# A nanobody against a polyisoprenoid-binding protein

A phenylalanine set in a loop, close to an aspartate and a glutamate, marks this site on a polyisoprenoid-binding protein from Gammaproteobacteria. Its binder is a 122-residue nanobody. All structures and binding changes here are computed predictions rather than observations.

Target: MNKRITSLIGAALLSTSALAAPTTYSVDPSHTFAVASWSHFGFSTPTAVFAGAEGTVTYDSDKPADSKIDISVSIDTVDSFVEKLNEEFVSSDWFDAAKYPKATFVSSKVVPHGDNKFSVTGDLTIKGTTKSVTMDATLNGMGEHPMTGKQAIGFDATTVIKRSDFGIDQYVPHVGDEITLRLTTEAQAK

Starting nanobody: QVQLAESGGGLVQAGGSLRLSCAASGRTSGTLTMGWFRQAPGKERDFVAGIIVAVGETYYADSVKGRFTITRDNYKNTLYLQMDSLKPEDTAVYYCKGKFLLQGSSKYTPVWGQGTLVTVSS

The predicted pose of the binder on its target:
Amino acid sequence: MNKRITSLIGAALLSTSALAAPTTYSVDPSHTFAVASWSHFGFSTPTAVFAGAEGTVTYDSDKPADSKIDISVSIDTVDSFVEKLNEEFVSSDWFDAAKYPKATFVSSKVVPHGDNKFSVTGDLTIKGTTKSVTMDATLNGMGEHPMTGKQAIGFDATTVIKRSDFGIDQYVPHVGDEITLRLTTEAQAK
Amino acid sequence: QVQLAESGGGLVQAGGSLRLSCAASGRTSGTLTMGWFRQAPGKERDFVAGIIVAVGETYYADSVKGRFTITRDNYKNTLYLQMDSLKPEDTAVYYCKGKFLLQGSSKYTPVWGQGTLVTVSS
Repeated sequence: MNKRITSLIGAALLSTSALAAPTTYSVDPSHTFAVASWSHFGFSTPTAVFAGAEGTVTYDSDKPADSKIDISVSIDTVDSFVEKLNEEFVSSDWFDAAKYPKATFVSSKVVPHGDNKFSVTGDLTIKGTTKSVTMDATLNGMGEHPMTGKQAIGFDATTVIKRSDFGIDQYVPHVGDEITLRLTTEAQAK
Repeated sequence: QVQLAESGGGLVQAGGSLRLSCAASGRTSGTLTMGWFRQAPGKERDFVAGIIVAVGETYYADSVKGRFTITRDNYKNTLYLQMDSLKPEDTAVYYCKGKFLLQGSSKYTPVWGQGTLVTVSS
């Protein structure tokens, strides 16, 4: 009845060295999108997608609260399935994409909730206006990307904003002021 | 460059079904959206059904909701439109559209197919 504890302690100490520095992943613009939806007269829920994403996710698996997100999307990528609406969105009366070509989110606070879920607070900038928003995020997975062999990470996030807070208030309230935003991202380490 | 090729159109009796296919070929860095549009004689081209590819979410014009189903085979890069309970007013040329990030480009480019005719007889 001797020395089982010594073997277990030795193996645990040798095998569990913490090597996790924060890892920074560059977003994959082909798999990073923002999807917006809103109410139209209370009858329907139109949707538009934005792409052209750039930025980084820094994820610290040892201290998830130290993680950081800095992502943008390009307004001129918008697709609502209605070409006249796409043209209207990029115009000066709406997003004014010629002057404000990107929407950006820069995190300031990350709160882990367990089960790979997080609250991410940060600065959302649209049409030159910055507002603090909190997003509900889920880490979908981590590991070696099957096509590139690089370390990869994936997240989904959601929030609700008011477009009038960003100066995009045409037809409020008949075309809904509340915008449901859903983000999805894949990113790869260098 | 990306090319879209529709198939599956034809003549069908009212109440019948057809399945359209849209094969995407060529090199792309990504696909934003794909969809089906239709143009009846003397009318503008109208939206029928669409998919936001990255999230797999589908959208339908009110006139086809419950009768048409859009799907995509991500592996084959092929878009489908299952059309059930067809009506004479569904008669149109059906076009596939995709919005693609072409290699060497920073902008998404719309690409249209040449169309396939669907005729629904009463």

Numbering runs sequentially along each chain, without an antibody scheme. The phenylalanine is target F81, initially met by binder T33, F47, I52 and Y59. Nearby, target F33 and V49 form a hydrophobic patch on strands. Every swap is in the binder, and each mutant is built on and compared with the current lead, at first the starting design.

## 1. E57L/K99Y/K107Y

E57L/K99Y/K107Y is predicted to be a large regression. In the lead, E57 in CDR2 forms a salt bridge with target R182. In CDR3, K99 hydrogen-bonds to the backbone of target V78 and lies against target D79, while K107 only grazes target D76. The mutant cannot be placed reliably on the target. Losing charges that face opposite charges is a plausible cause, but no swap is isolated.

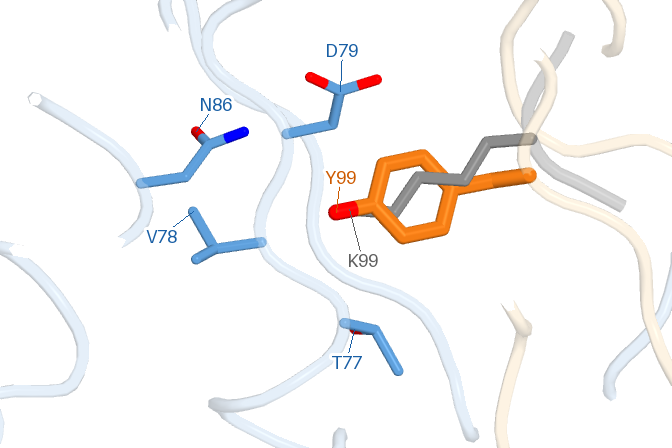
K99Y near target T77, V78 and D79, with the old side chain gray, the new one orange and target residues blue. These views use one predicted model apiece and draw its polar contacts as dashes; only those that persist from model to model count as bonds in the text.

## 2. T33W

If we introduce T33W, the model predicts much looser binding. This CDR1 threonine hydrogen-bonds to target D79 and rests against both D79 and F81. With tryptophan, no dependable complex emerges. The indole is probably too bulky for a spot where a hydroxyl and a methyl serve polar and nonpolar neighbors together.

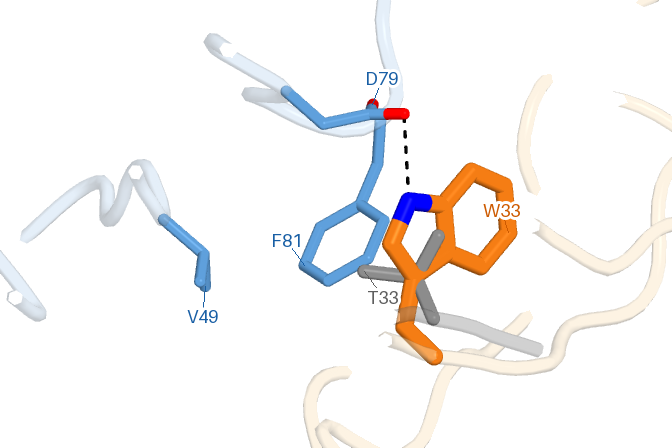
T33W with target V49, D79 and F81.

## 3. G30H/I51V

G30H/I51V is expected to leave binding about as it is. In CDR1, glycine merely brushes target S30, whereas histidine hydrogen-bonds to its backbone and touches target S30 and F33. Position 51 in CDR2 skims target F81 either way. Meanwhile, binder S29 loses its backbone hydrogen bond to target S30, and binder V55 leaves target V35. Gains and losses may cancel, and the lead stays.

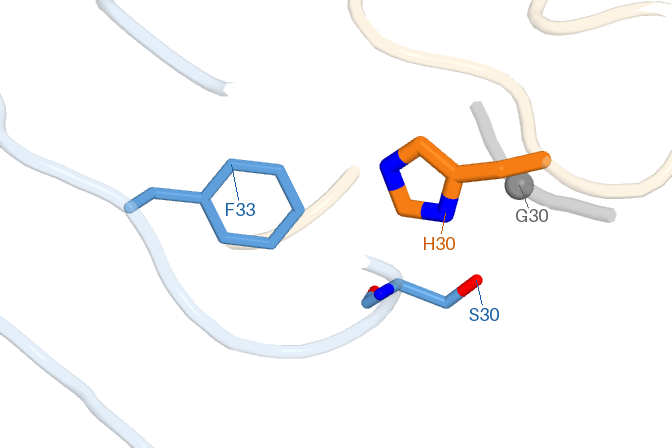
G30H beside target S30 and F33.

## 4. L32N

One would expect L32N to bind far more weakly than the current lead. This CDR1 leucine lies on target F33 and V49, and the asparagine mutant has no trustworthy bound structure. An amide probably pays to shed its water there, since those nonpolar side chains offer no hydrogen bonds in return.

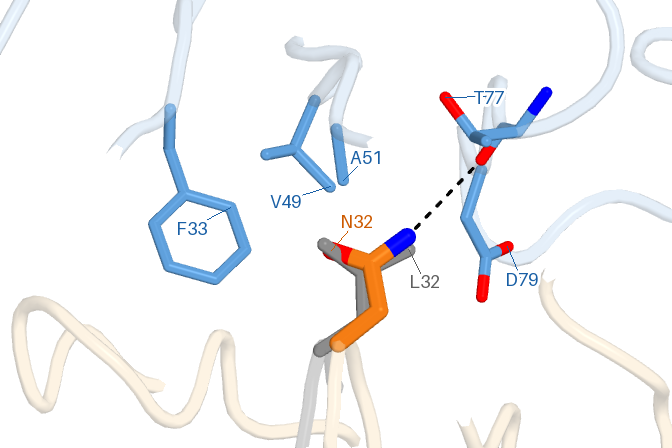
L32N among target F33, V49 and A51.

## 5. T33N/Y108F

T33N/Y108F marks a steep predicted decline. The swaps replace the threonine bonded to target D79 and remove the hydroxyl from a CDR3 tyrosine lying against target A51 and T77. The model settles on no convincing arrangement. The earlier loss at binder position 33 makes T33N a suspect, though Y108F may contribute.

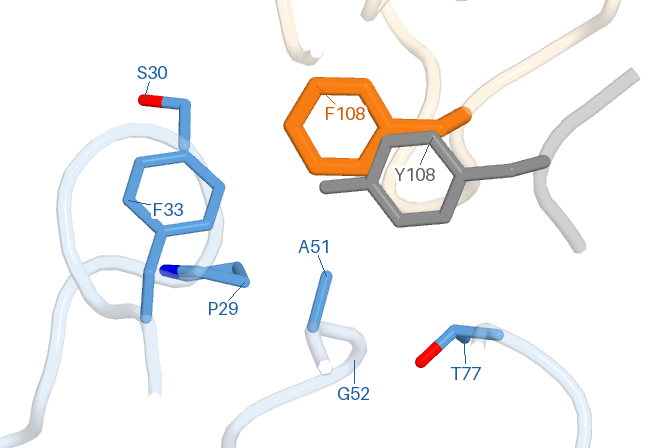
Y108F near target F33, A51 and T77.

## 6. S29Y/G50M

With S29Y/G50M, the forecast is much looser binding. Originally, S29 in CDR1 makes a backbone hydrogen bond to target S30, and G50 in CDR2 lightly touches target F81. The mutant's placement is uncertain. Both swaps add bulk, and methionine could crowd F81, but their effects cannot be separated.

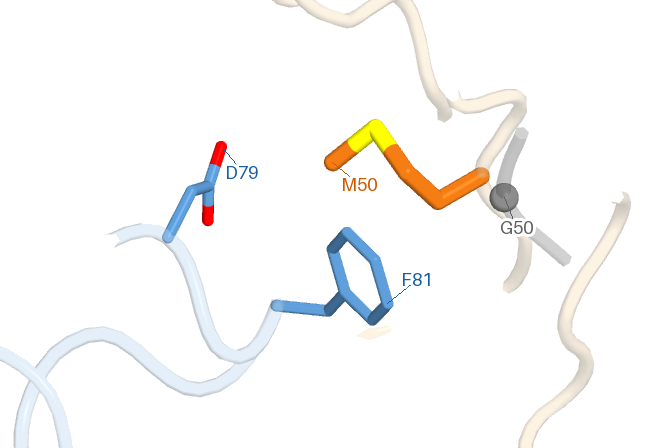
G50M near target D79 and F81.

## 7. L32V/I52G/A54Y

L32V/I52G/A54Y is expected to weaken binding sharply. In the lead, L32 covers target F33 and V49; in CDR2, I52 spans target V49 and F81, and A54 meets target F33. No credible complex remains. Stripping away the isoleucine may leave a cavity, and tyrosine may not fit, though neither is tested alone.

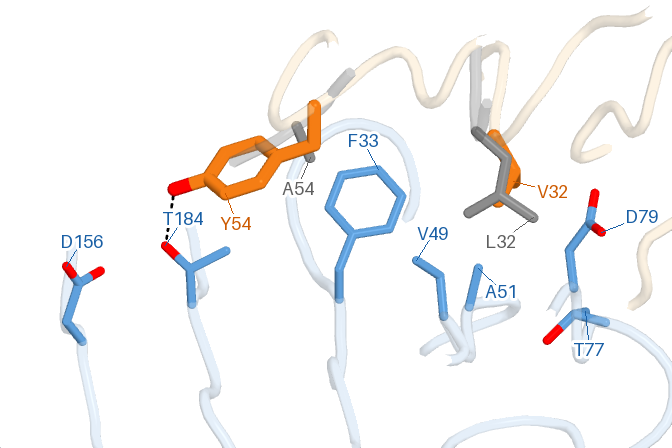
L32V and A54Y around target F33, V49 and T184.

## 8. T33H

The T33H mutant would be expected to bind much more weakly than the current lead. Threonine's contacts with target D79 and F81 give way to no well-defined binding mode. Histidine can donate a hydrogen bond, so that ability alone seems insufficient: as with tryptophan, the ring probably has the wrong size and shape.

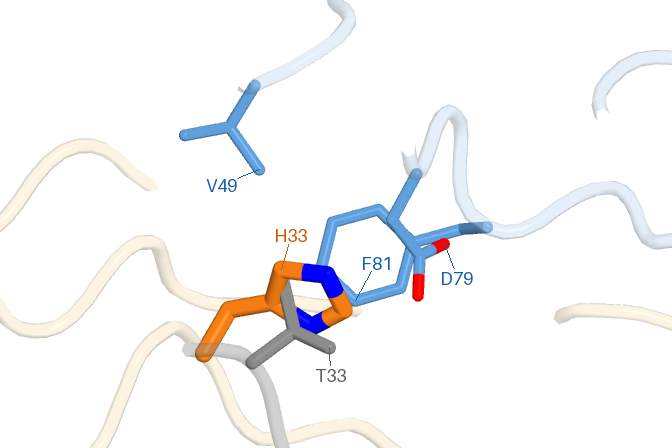
T33H with target V49, D79 and F81.

## 9. P110D

P110D is a predicted improvement on the current lead. Neither residue at this CDR3 position keeps a steady contact with the target, and binder K99 even loses its hydrogen bond to the backbone of target V78. The contacts do not explain the gain, although removing proline could free the loop. P110D is carried forward.

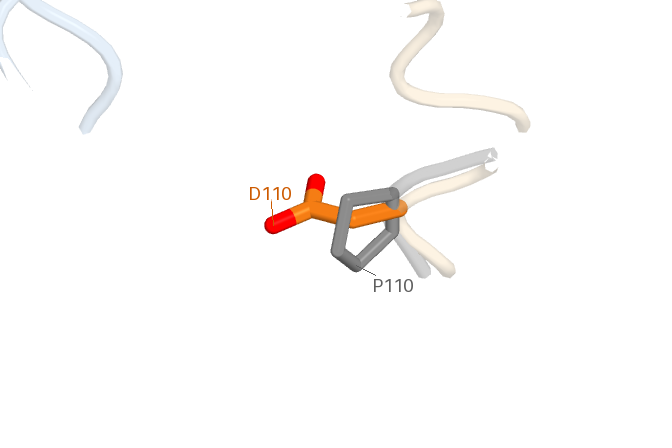
P110D, with no target residue close enough to draw.

## 10. T31V/E57D/Y108W

If we introduce T31V/E57D/Y108W, the model predicts tighter binding. Tryptophan keeps tyrosine's contacts with target A51 and T77 and extends to target S30 and F33. In CDR1, V31 grazes target F33, where threonine had no lasting contact, and D57 preserves the salt bridge with target R182. The broader ring is an attractive explanation, but the credit belongs to the set. All three swaps enter the lead.

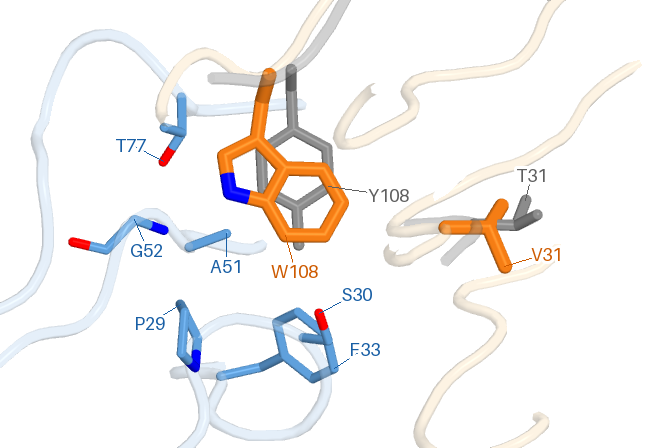
Y108W and T31V near target S30, F33, A51 and T77.

## 11. W108Q

W108Q is expected to weaken binding greatly. Glutamine retains target T77 but gives up target S30, F33 and A51. Binder L101 gains contact with target P29, yet binder S29 loses its hydrogen bond to target S30, L32 leaves target V49, and framework R45 loses a salt bridge with target E83. The indole apparently supplies a broad surface and steadies contacts beyond its own.

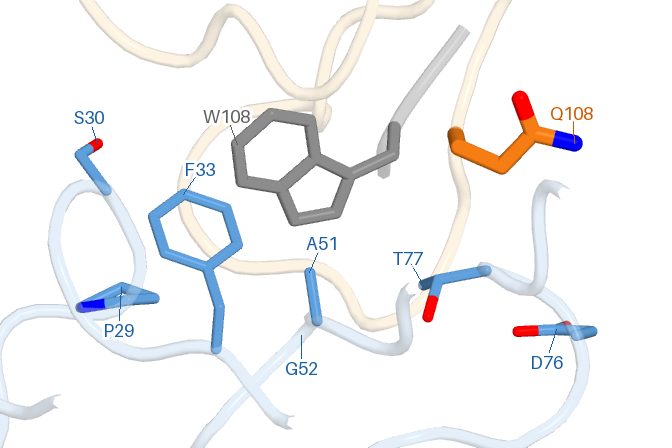
W108Q amid target S30, F33, A51 and T77.

## 12. A54G/D57E

One would expect A54G/D57E to bind about as tightly as the current lead. Without alanine's methyl, position 54 only brushes target F33, while glutamate pairs with target R182 just as aspartate does. The bridge seems to accept either length of acid. Neither swap is kept.

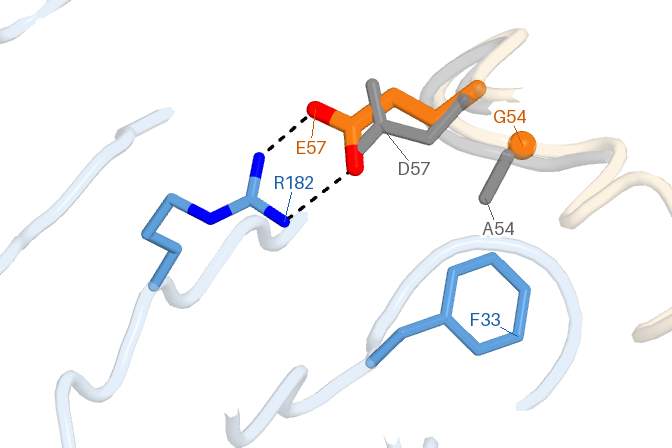
D57E and A54G with target R182 and F33.

## 13. L32A/T109I

L32A/T109I is a predicted step up from the current lead. Leucine by now touches target F33, V49 and A51; alanine keeps only F33. However, binder T33 gains target V49, and binder L101 reaches target P29. Position 109 in CDR3 makes no steady target contact in either form. A smaller residue 32 may let its neighbors settle closer, which would suggest that asparagine's problem was polarity, though T109I could also account for the gain. Both swaps are kept.

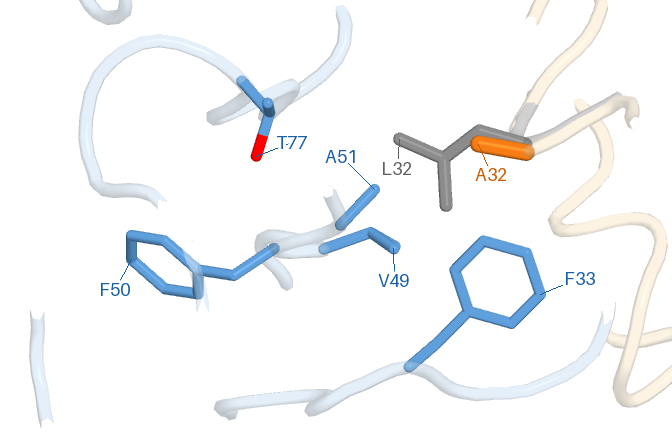
L32A beside target F33, V49 and A51.

## 14. Q103V/K107E

With Q103V/K107E, predicted binding holds roughly steady. Neither CDR3 position has a persistent target contact before or after, which probably explains why even a charge reversal passes unnoticed. The lead is unchanged.

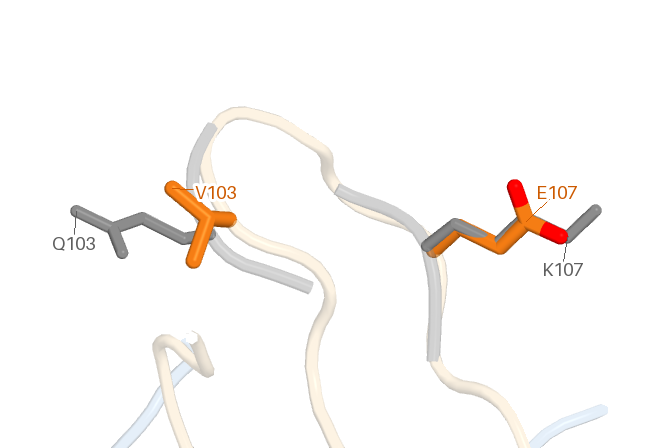
Q103V and K107E, with no target residue near enough to show.

## 15. G30Y/T33S/V55L

G30Y/T33S/V55L is expected to weaken binding severely. In the lead, G30 grazes target S30, V55 in CDR2 skims target R182 and T184, and T33 touches target V49, D79 and F81 while hydrogen-bonding to D79. The mutant yields no reliable complex. Serine keeps the hydroxyl but lacks the methyl, which may matter, although either enlarged side chain could be responsible.

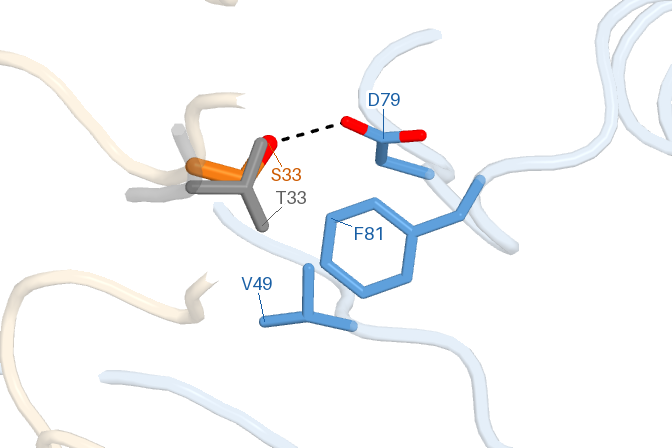
T33S with target V49, D79 and F81.

## 16. A32G/G50H

One would expect A32G/G50H to bind far less tightly than the current lead. The swaps delete the methyl touching target F33 and put a ring where glycine just meets target F81. The model cannot position this mutant with confidence. As with G50M, crowding near F81 is plausible, but here a more flexible CDR1 is another candidate.

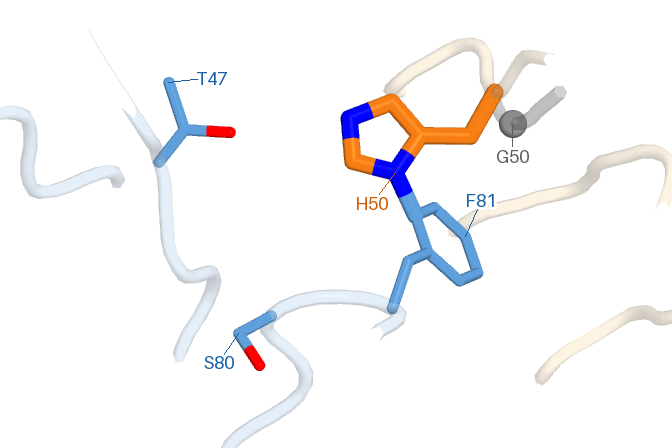
G50H near target T47, S80 and F81.

## 17. K99H

K99H represents a large predicted regression. Lysine lies along target T77 and D79; histidine trades those contacts for a hydrogen bond to the T77 backbone. Binder W108 gains target G52, while binder L101 loses target P29. A long, positive side chain probably suits the acidic D79 better than a mostly neutral ring, consistent with the earlier mutant containing K99Y.

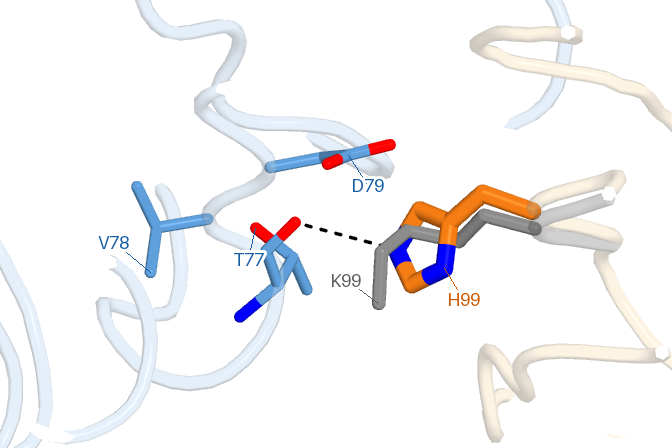
K99H beside target T77, V78 and D79.

## 18. W108V

If we introduce W108V, the model predicts looser binding. Like glutamine, valine holds target T77 but relinquishes target S30, F33 and A51. Binder S106 picks up target G52 and E54, hydrogen-bonding to the latter. However, binder T33 leaves target V49, and salt bridges disappear between binder E44 and target K84 and between binder K97 and target D79. Nonpolar character alone apparently cannot replace the indole's reach.

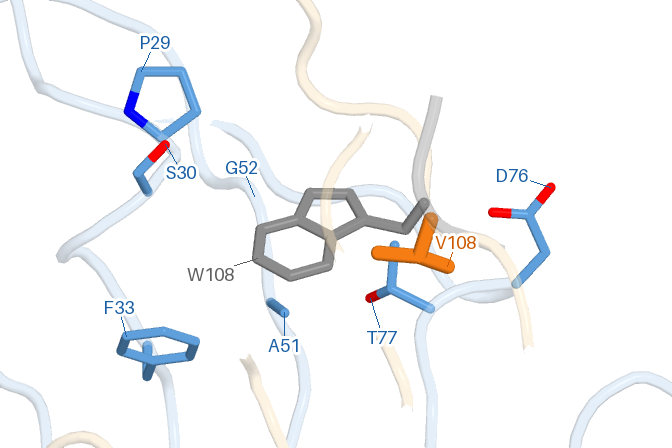
W108V amid target S30, F33, A51 and T77.

## The resulting design

The best design is mutant 13, carrying T31V/L32A/E57D/Y108W/T109I/P110D. It is predicted to bind far better than the starting nanobody, with a confidently modelled interface.

Final nanobody: QVQLAESGGGLVQAGGSLRLSCAASGRTSGVATMGWFRQAPGKERDFVAGIIVAVGDTYYADSVKGRFTITRDNYKNTLYLQMDSLKPEDTAVYYCKGKFLLQGSSKWIDVWGQGTLVTVSS

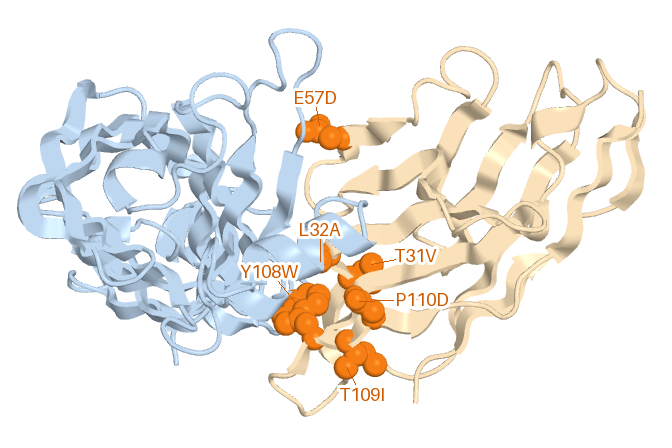
The final complex, with the target pale blue, the binder pale orange and side chains that differ from the start as orange spheres.

## What this target asks of a binder

The predictions favor a nonpolar enclosure for target F81, built from binder I52, framework F37 and F47, and Y59, which also hydrogen-bonds to target T47. Beside them, compact binder T33 joins contact with target V49 and F81 to a hydrogen bond with target D79. Binder position 108 is best served by tryptophan, spanning target S30, F33, A51 and T77, and position 32 by a nonpolar residue, for which alanine suffices.

Around this core, the modelled interface pairs opposite charges: binder K97 and K99 near target D79, binder R45 with target E83, and binder E44 with target K84. Either acid appears acceptable at binder position 57. The favored D110 and I109 make no steady target contact, so their roles remain unexplained.

The predictions argue against rings at binder positions 33 and 99, asparagine at 32, and smaller, nonaromatic residues at 108. Enlarging binder G50 also looks risky, although that evidence comes only from combined swaps.